Student: How does an antibody grip a mostly helical surface where greasy side chains lie among polar ones that need hydrogen bonds? The target is a DUF4242 domain-containing protein.

Target sequence: MAKYLIIHALPAPVPMAQAEAVAKTAKSHSSADAYWVSSWVQLDDKGDVAKILCEWDAKDAAVLKNLLEAMKNAFPNFPVDGPYPMKKVDGESYR

Starting Fv: VH: QVQLVQSGAEVKKPGASVKVSCKASGYTFIFQIMHWVRQAPGQGLEWMGYIVIYNGKTKYNEKFKGKATMTSDTSASTAYMELSSLRSDDTAVYYCARIGFGTLAFAYWGQGTTVTVSS VL: DIVMTQSPSTLSASVGDRVTITCKASQSVSNYLAWYQQKPGKAPKLLISDASTLQSGVPSRFSGSGSGTEFTLTISSLQPDDFATYFCQQYLSLPWTFGQGTKLEIK

The two are predicted to dock like this:
């Protein structure tokens, strides 16, 4: 499994609750071959969602490409950028 | 609970137009998308396109460009589809549909609107 | 466009029978495949999403399998309520497309 980043830069901030349907759909399509691990949600000054950074574990980028195609067609207002291959570097390892 | 209620059956003559409505309840605001699916008598189902209720953005199956025009009224949670220059082969049941929560498949369907085009 | 082809077009069966309906895609749709049941005068009802995920409230005698280009819907023990038309649908690529349908009739 390799690690990938997917970025959703929203054109305007939205309340967290309004992204929930997309999140539920992404989680329901997590599998052994492509698994949603976690997300960082970038908030604006009002606490509304401006950007979402999603961490995925996947067999390869092609598996994620299929999921992203289906999600993009289902949620055309929800921008998708990636997948970007990722490697975690732990700051504690440089102490 | 999500519920889709469509307007009633229509009988039209060739050359006329018809506008079908689909009112949604229990909707999720910003990502609400309404799809339209047609079923001619004795035939299968055909995806016609979608409209994003919030901003009116549309995507049409090329087969129906120029025939169908989709619009929406966000304040009424209602989608519309107008069929123009009706012909007898436009006779069909027209469904509105939307994806479910947590799925990409059509979990919610309207009851269908029968449009009959006859001389 | 991705062409979805179902077989058979019509299937005659008796209550208690095991029934299998096949759906083939003209190119891979991964697992983005749904099965619907439709009775005369009624809207389609979603039975299975993502090739094999049974929808809430759908009897466990329904099951789906397959990925890529070949998919099956199985009814393990046919009940009177199951006589209907069944459609597969791909939702990977636009335009979204349906199979032509399989009519399941009482023998």
């Amino acid at each position: 499994m390799a690690k990938y980043l997917i970025i959703h830069a929203l054109p305007a901030p939205v309340p967290m609750a309004q992204a929930e349907a997309v999140a539920k759909t992404a989680k329901s399509h997590s599998s052994a071959d492509a698994y949603w691990v976690s997300s960082w949600v970038q908030l604006d000054d009002k606490g509304d969602v401006a950007k979402i950074l999603c961490e995925w574990d996947a067999k390869d980028a092609a598996v994620l490409k299929n999921l992203l195609e289906a999600m993009k067609n289902a949620f055309p207002n929800f921008p998708v950028d990636g997948p970007y291959p990722m490697k975690k570097v732990d700051g504690e390892s440089y102490r | 609970q999500v519920q889709l209620v469509q307007s009633g059956a229509e009988v039209k003559k060739p050359g006329a137009s018809v506008k079908v409505s689909c009112k949604a309840s229990g909707y999720t605001f910003i990502f609400q998308i309404m799809h339209w699916v047609r079923q001619a008598p004795g035939q299968g189902l055909e995806w016609m396109g979608y409209i994003v209720i919030y901003n009116g953005k549309t995507k049409y199956n090329e087969k129906f460009k120029g025939k169908a025009t989709m619009t929406s009224d966000t304040s009424a949670s209602t989608a519309y589809m107008e069929l123009s220059s009706l012909r007898s082969d436009d006779t069909a049941v027209y469904y509105c549909a939307r994806i479910g929560f947590g799925t990409l498949a059509f979990a919610y369907w309207g009851q269908g609107t029968t449009v009959t085009v006859s001389s | 466009d991705i062409v979805m082809t179902q077989s058979p077009s019509t299937l005659s069966a008796s209550v208690g029978d095991r029934v299998t309906i096949t759906c083939k895609a003209s190119q891979s749709v991964s697992n983005y495949l749904a099965w619907y049941q439709q009775k005369p005068g009624k809207a389609p009802k979603l039975l299975i999403s993502d090739a094999s995920t049974l929808q809430s409230g759908v009897p466990s005698r329904f099951s789906g399998s397959g990925s890529g280009t070949e998919f099956t819907l199985t009814i393990s023990s046919l009940q009177p309520d199951d006589f209907a038309t069944y459609f597969c649908q791909q939702y990977l690529s636009l335009p979204w497309t349906f199979g032509q349908g399989t009519k399941l009739e009482i023998k």

Tutor: It has to match both shape and chemistry. All structures and outcomes here are computed, not measured. Binder residues carry HC or LC, for heavy or light chain, and the rest are the target's. Numbering is sequential along each chain. Each variant is made from, and compared with, the baseline, the best design so far.

Student: HC I33 rests on P76, while LC L92 touches N66 and E69 and hydrogen-bonds to N73 through its backbone. What about HC I33A with LC L92Y?

Tutor: Predicted binding is greatly reduced, and no reliable pose emerges. Either mutation could be responsible.

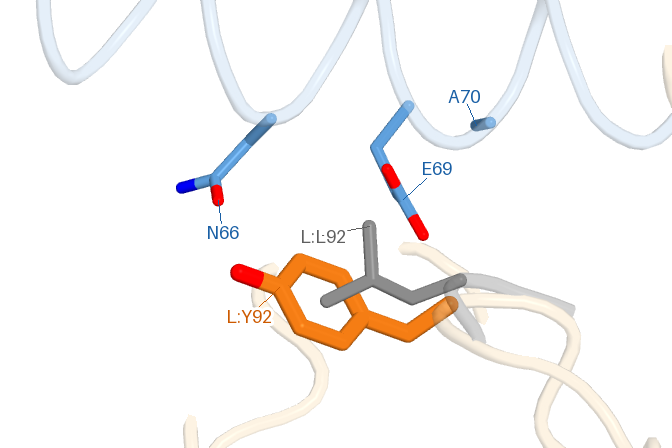
LC L92Y, laid onto the baseline pose near N66, E69 and A70, with the old side chain gray, the new orange and target residues blue. Here and below, any dashes link polar atoms that lie close in one sampled model; some don't hold up in repeat predictions, and the text doesn't count them.

Student: HC L104 contacts T25, H29, A70, M71 and A74. What does HC L104I do?

Tutor: It is predicted to bind more tightly and becomes the baseline. Isoleucine keeps A70 and A74, while HC F31 shifts from N77 and F78 toward A21 and F75. Branching nearer the backbone may suit this helical surface.

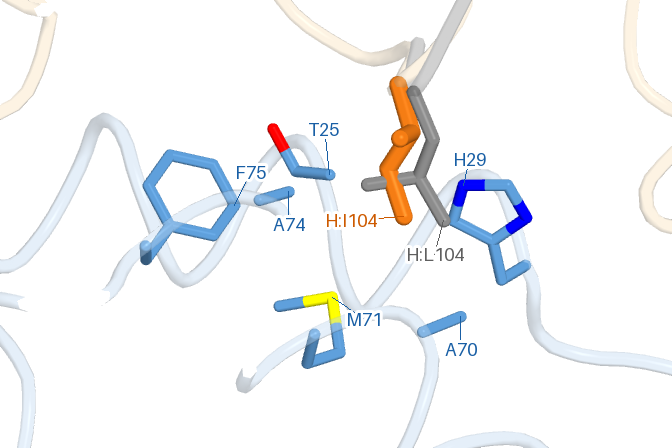
HC L104I among T25, H29, A70 and A74.

Student: And HC I104S with LC L92V, changing the residues against those alanines and against N66 and E69?

Tutor: Computed binding goes down sharply, with no dependable pose. Serine probably sacrifices nonpolar packing, though valine may contribute.

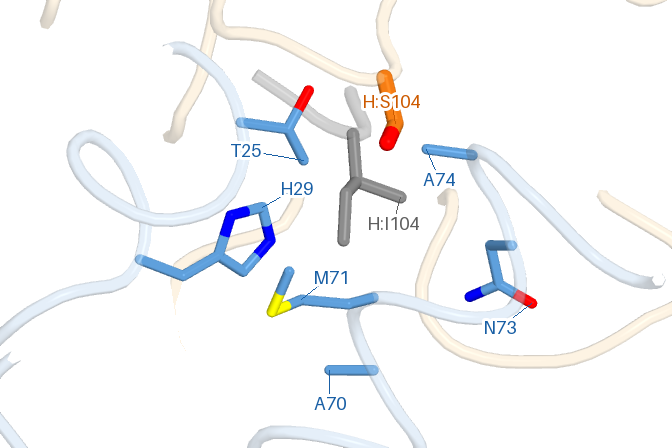
HC I104S near T25, A70 and A74.

Student: LC W96 lies against N73 and A74. How does LC W96T fare?

Tutor: It is expected to hurt. Threonine makes no lasting contact, and LC hydrogen bonds to N66 and E69 disappear. The large ring may brace this side of the interface.

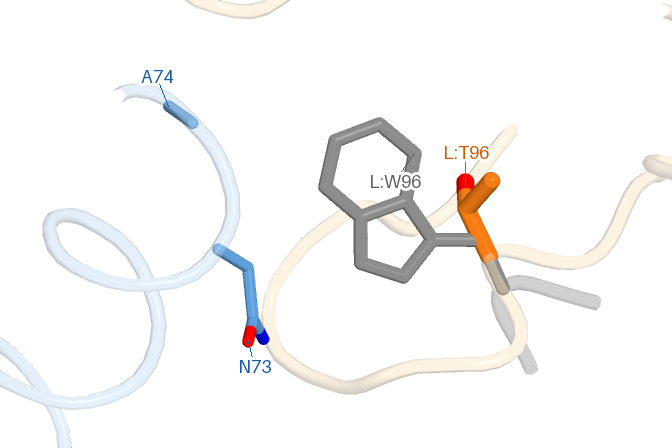
LC W96T beside N73 and A74.

Student: The HC G102 backbone hydrogen-bonds to T25 and S28. What about HC G102A?

Tutor: Predicted binding is essentially unchanged, so glycine stays. Alanine keeps the S28 bond, and the HC F101 backbone picks up T25, perhaps compensating.

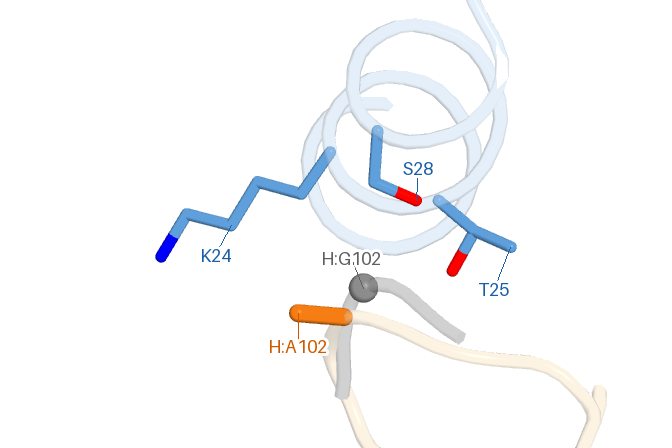
HC G102A near K24, T25 and S28.

Student: LC L94 touches N73, as LC W96 does. Suppose we pair LC L94F with LC W96N?

Tutor: That variant is predicted to bind far more weakly and cannot be placed reliably. Losing tryptophan plausibly matters, but phenylalanine's share is unknown.

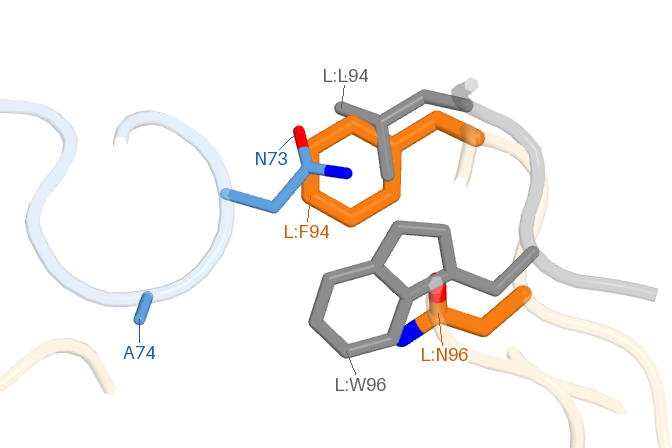
LC L94F and LC W96N beside N73 and A74.

Student: HC F31 now meets A21 and F75, and HC K57 grazes P76. What of HC F31L with HC K57S?

Tutor: Computed binding goes up, and both enter the baseline. Leucine keeps the same partners, while serine has no steady one. These contacts don't explain the gain.

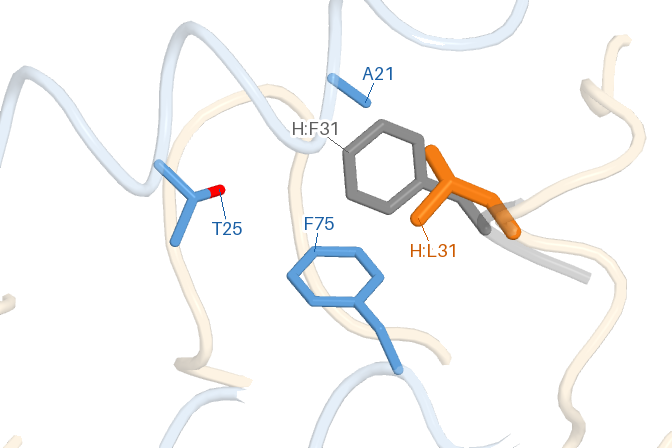
HC F31L near A21, T25 and F75.

Student: What happens with LC L92Y and LC W96F, on the patch spanning N66, E69, N73 and A74?

Tutor: Predicted binding is much reduced, leaving no trustworthy pose. Tyrosine may crowd its site, the smaller ring may underfill its own, or both.

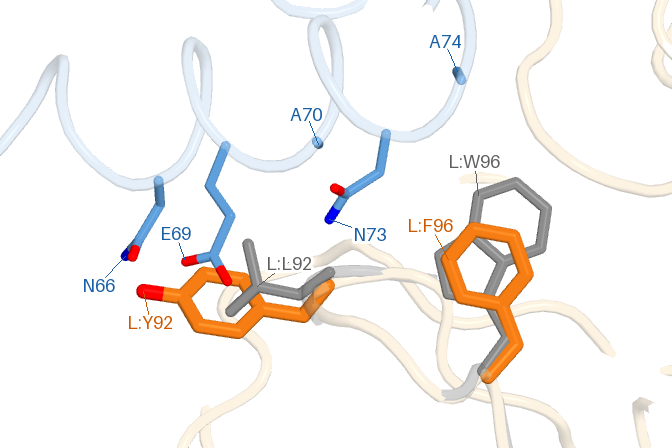
LC L92Y and LC W96F, laid onto the baseline pose near N66, E69, N73 and A74.

Student: HC I104 currently touches T25, A70 and A74. What if we revert with HC I104L?

Tutor: Computed binding goes down, although leucine adds H29 and F75. Fit seems to matter more than how many residues are touched.

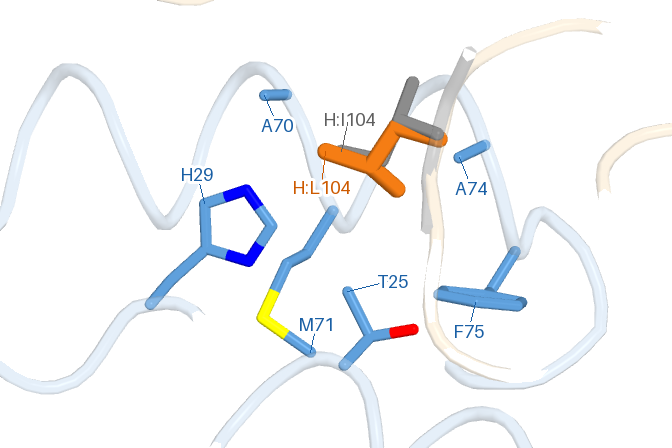
HC I104L among T25, H29, A70, A74 and F75.

Student: HC L31 contacts A21 and shares F75 with HC I99. How about HC L31F with HC I99V?

Tutor: The pair is expected to hurt badly. Both still reach F75, but HC F31 misses A21, and HC T103 and HC I104 lose T25. Shorter valine might let its loop shift, though its effect isn't isolated.

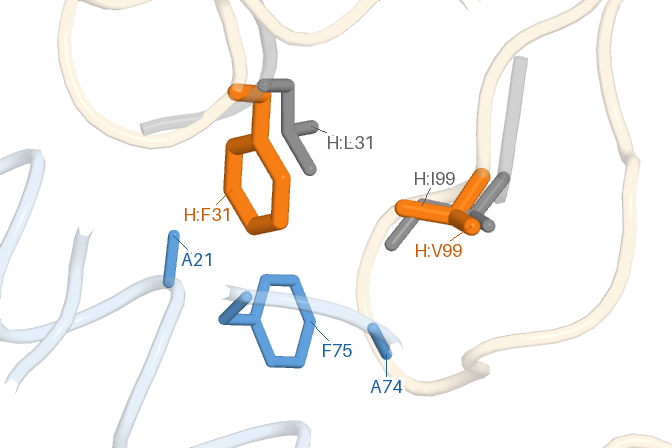
HC L31F and HC I99V near A21, A74 and F75.

Student: And LC L92D alone, replacing the leucine against N66 and E69?

Tutor: Predicted binding falls steeply, and the pose is uncertain. Aspartate removes nonpolar surface and probably brings a repulsive negative charge near E69.

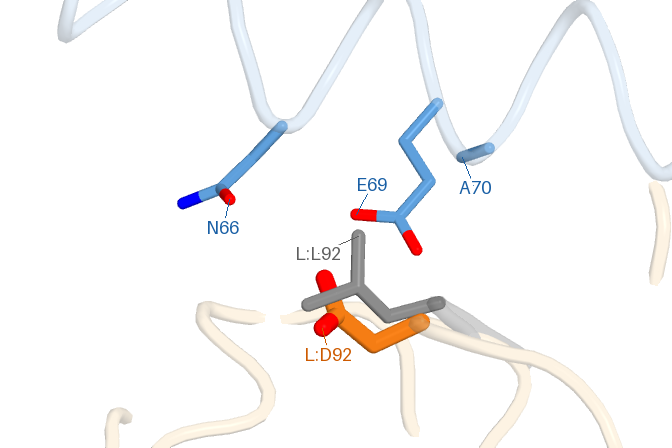
LC L92D, laid onto the baseline pose near N66, E69 and A70.

Student: HC F101 sits on A21. What about HC F101Y together with LC W96T, at the N73 and A74 contact?

Tutor: This is predicted to bind much more weakly. Tyrosine adds K24, but threonine has no stable partner, HC L31 loses F75 and HC I104 loses T25. The missing tryptophan likely explains part of it.

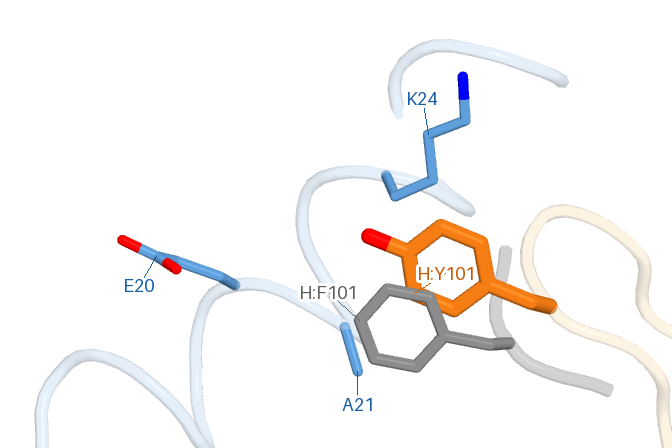
HC F101Y near E20, A21 and K24.

Student: HC G102 bonds to S28, and LC Y32 covers H29, N66, L67 and A70. What do HC G102Y and LC Y32V do?

Tutor: Predicted binding is reduced. The new tyrosine keeps the backbone bond and reaches K24, but valine retains only A70. Losing the broad LC ring may outweigh the addition.

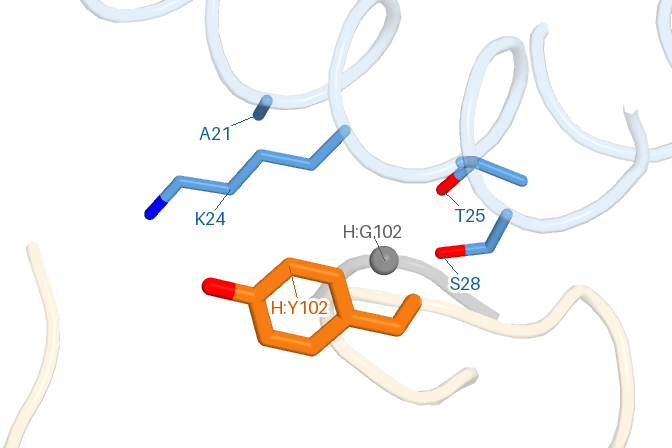
HC G102Y near A21, K24, T25 and S28.

Student: HC F29 leans on V14 and Q18. What about HC F29N?

Tutor: It is expected to help and joins the baseline. Asparagine only brushes Q18, while LC L92 gains A70. The contacts offer no clear reason.

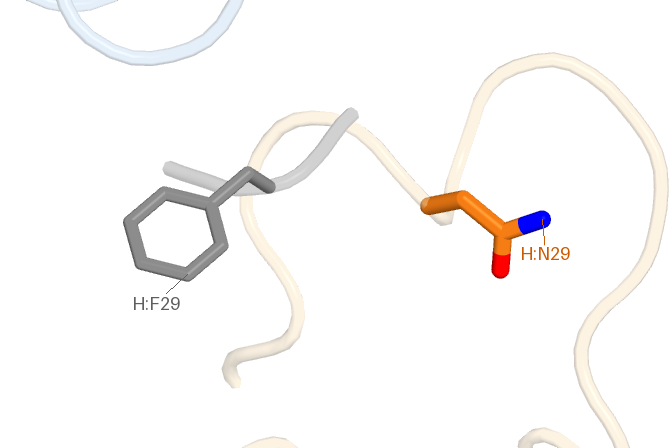
HC F29N, with the old binder laid onto the new pose and no target residue close enough to draw.

Student: HC L31 now touches just F75, and HC I104 has T25, A70 and A74. Suppose we combine HC L31F and HC I104L?

Tutor: Computed binding goes down. Phenylalanine reaches Q18, A19, V22, N77 and F78, while leucine trades A74 for H29 and M71. Leucine is the likelier cause, given its earlier result alone.

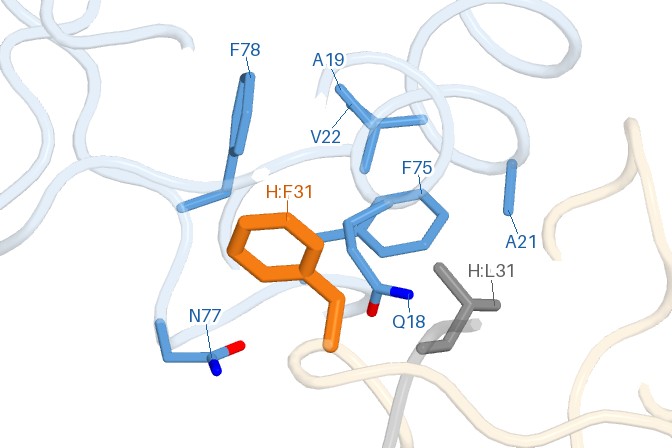
HC L31F near Q18, A19, V22, N77 and F78.

Student: And HC L31F with HC I33G, removing the side chain on P76?

Tutor: Predicted binding is improved, making this the baseline. Phenylalanine nestles among L10, V14, Q18, V22, F75, N77 and F78, and bonds backbone to backbone with N77. Its neighbors gain hydrogen bonds to Q18 and N77. Glycine merely skims A74 and P76, perhaps giving the loop room to settle, but the credit belongs to the pair.

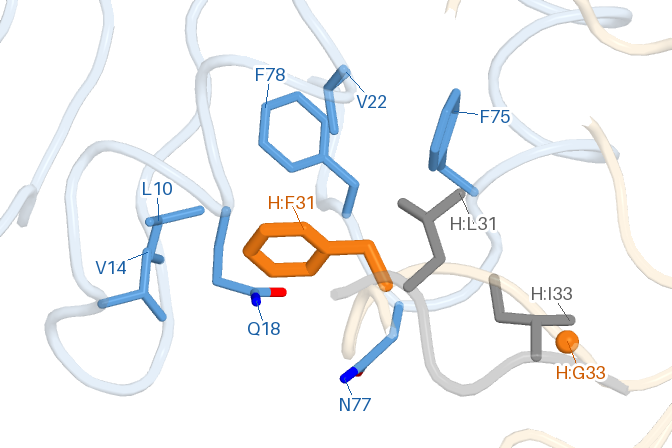
HC L31F and HC I33G, with the old binder laid onto the new pose, near L10, V14, V22, F75 and F78.

Student: Neither HC S57 nor HC F101 holds a steady contact now. What about HC S57K with HC F101E?

Tutor: The variant is predicted to bind more tightly, and both mutations carry forward. Lysine hydrogen-bonds to the P76 backbone, while glutamate stays unengaged. Lysine's reach may help, as may a polar residue facing water.

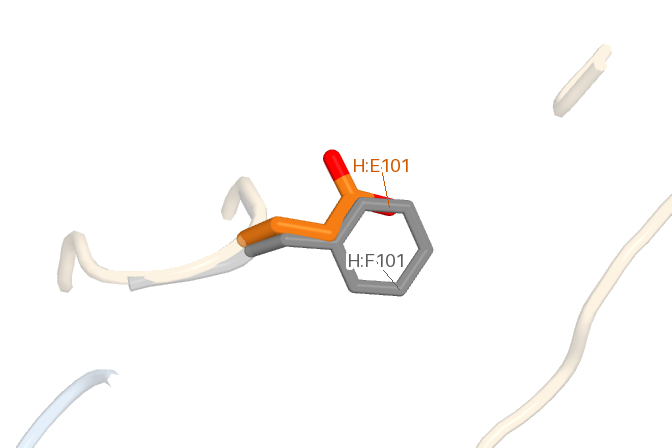
HC F101E, with no target residue close enough to draw.

Student: HC N29 hydrogen-bonds to the backbone and side chain of Q18. How does HC N29H fare?

Tutor: Computed binding stays about level, so asparagine remains. Histidine gives up those bonds and rests on A21, possibly an even trade, although HC Y27 also loses its bond to A17.

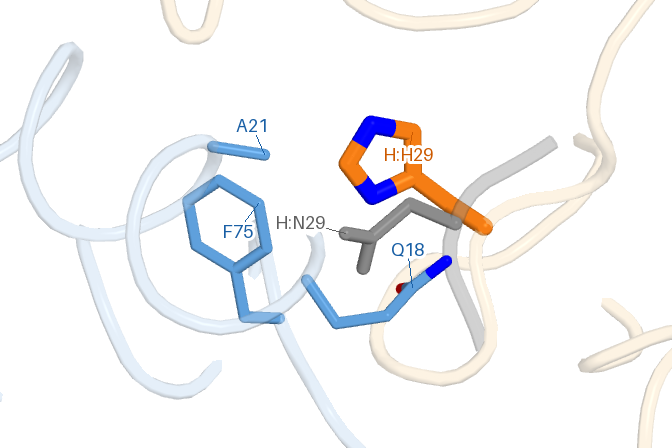
HC N29H near Q18, A21 and F75.

Student: Which design is best overall?

Tutor: The one carrying HC F29N, HC I33G, HC F101E and HC L104I. It is predicted to bind far more tightly than the start, with a confidently modelled interface.

Final Fv: VH: QVQLVQSGAEVKKPGASVKVSCKASGYTNIFQGMHWVRQAPGQGLEWMGYIVIYNGKTKYNEKFKGKATMTSDTSASTAYMELSSLRSDDTAVYYCARIGEGTIAFAYWGQGTTVTVSS VL: DIVMTQSPSTLSASVGDRVTITCKASQSVSNYLAWYQQKPGKAPKLLISDASTLQSGVPSRFSGSGSGTEFTLTISSLQPDDFATYFCQQYLSLPWTFGQGTKLEIK

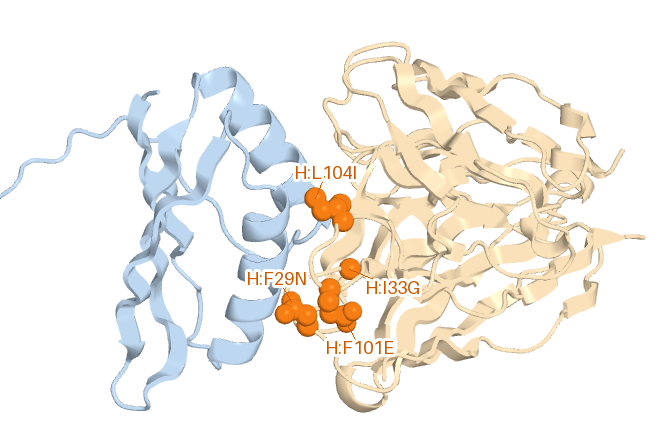
The final complex, with the target pale blue, the binder pale orange and side chains that differ from the start as orange spheres.

Student: So what does this target want from a binder?

Tutor: The predictions favor nonpolar anchors edged with hydrogen bonds. HC F31 fills the hydrophobic patch around V22, F75 and F78, though restoring it comes with a gain only alongside HC G33. Against T25, A70 and A74, HC I104 is preferred over leucine. At the rim, polar HC N29 and long HC K57 bond to Q18 and P76, while glycine or alanine at HC position 102 offers its backbone to S28.

They also favor keeping bulky LC W96 against N73, nonpolar LC L92 by N66 and, less certainly, aromatic LC Y32 over H29. They argue against shrinking that tryptophan, placing an acid beside E69, or assuming that more contacts mean a better fit.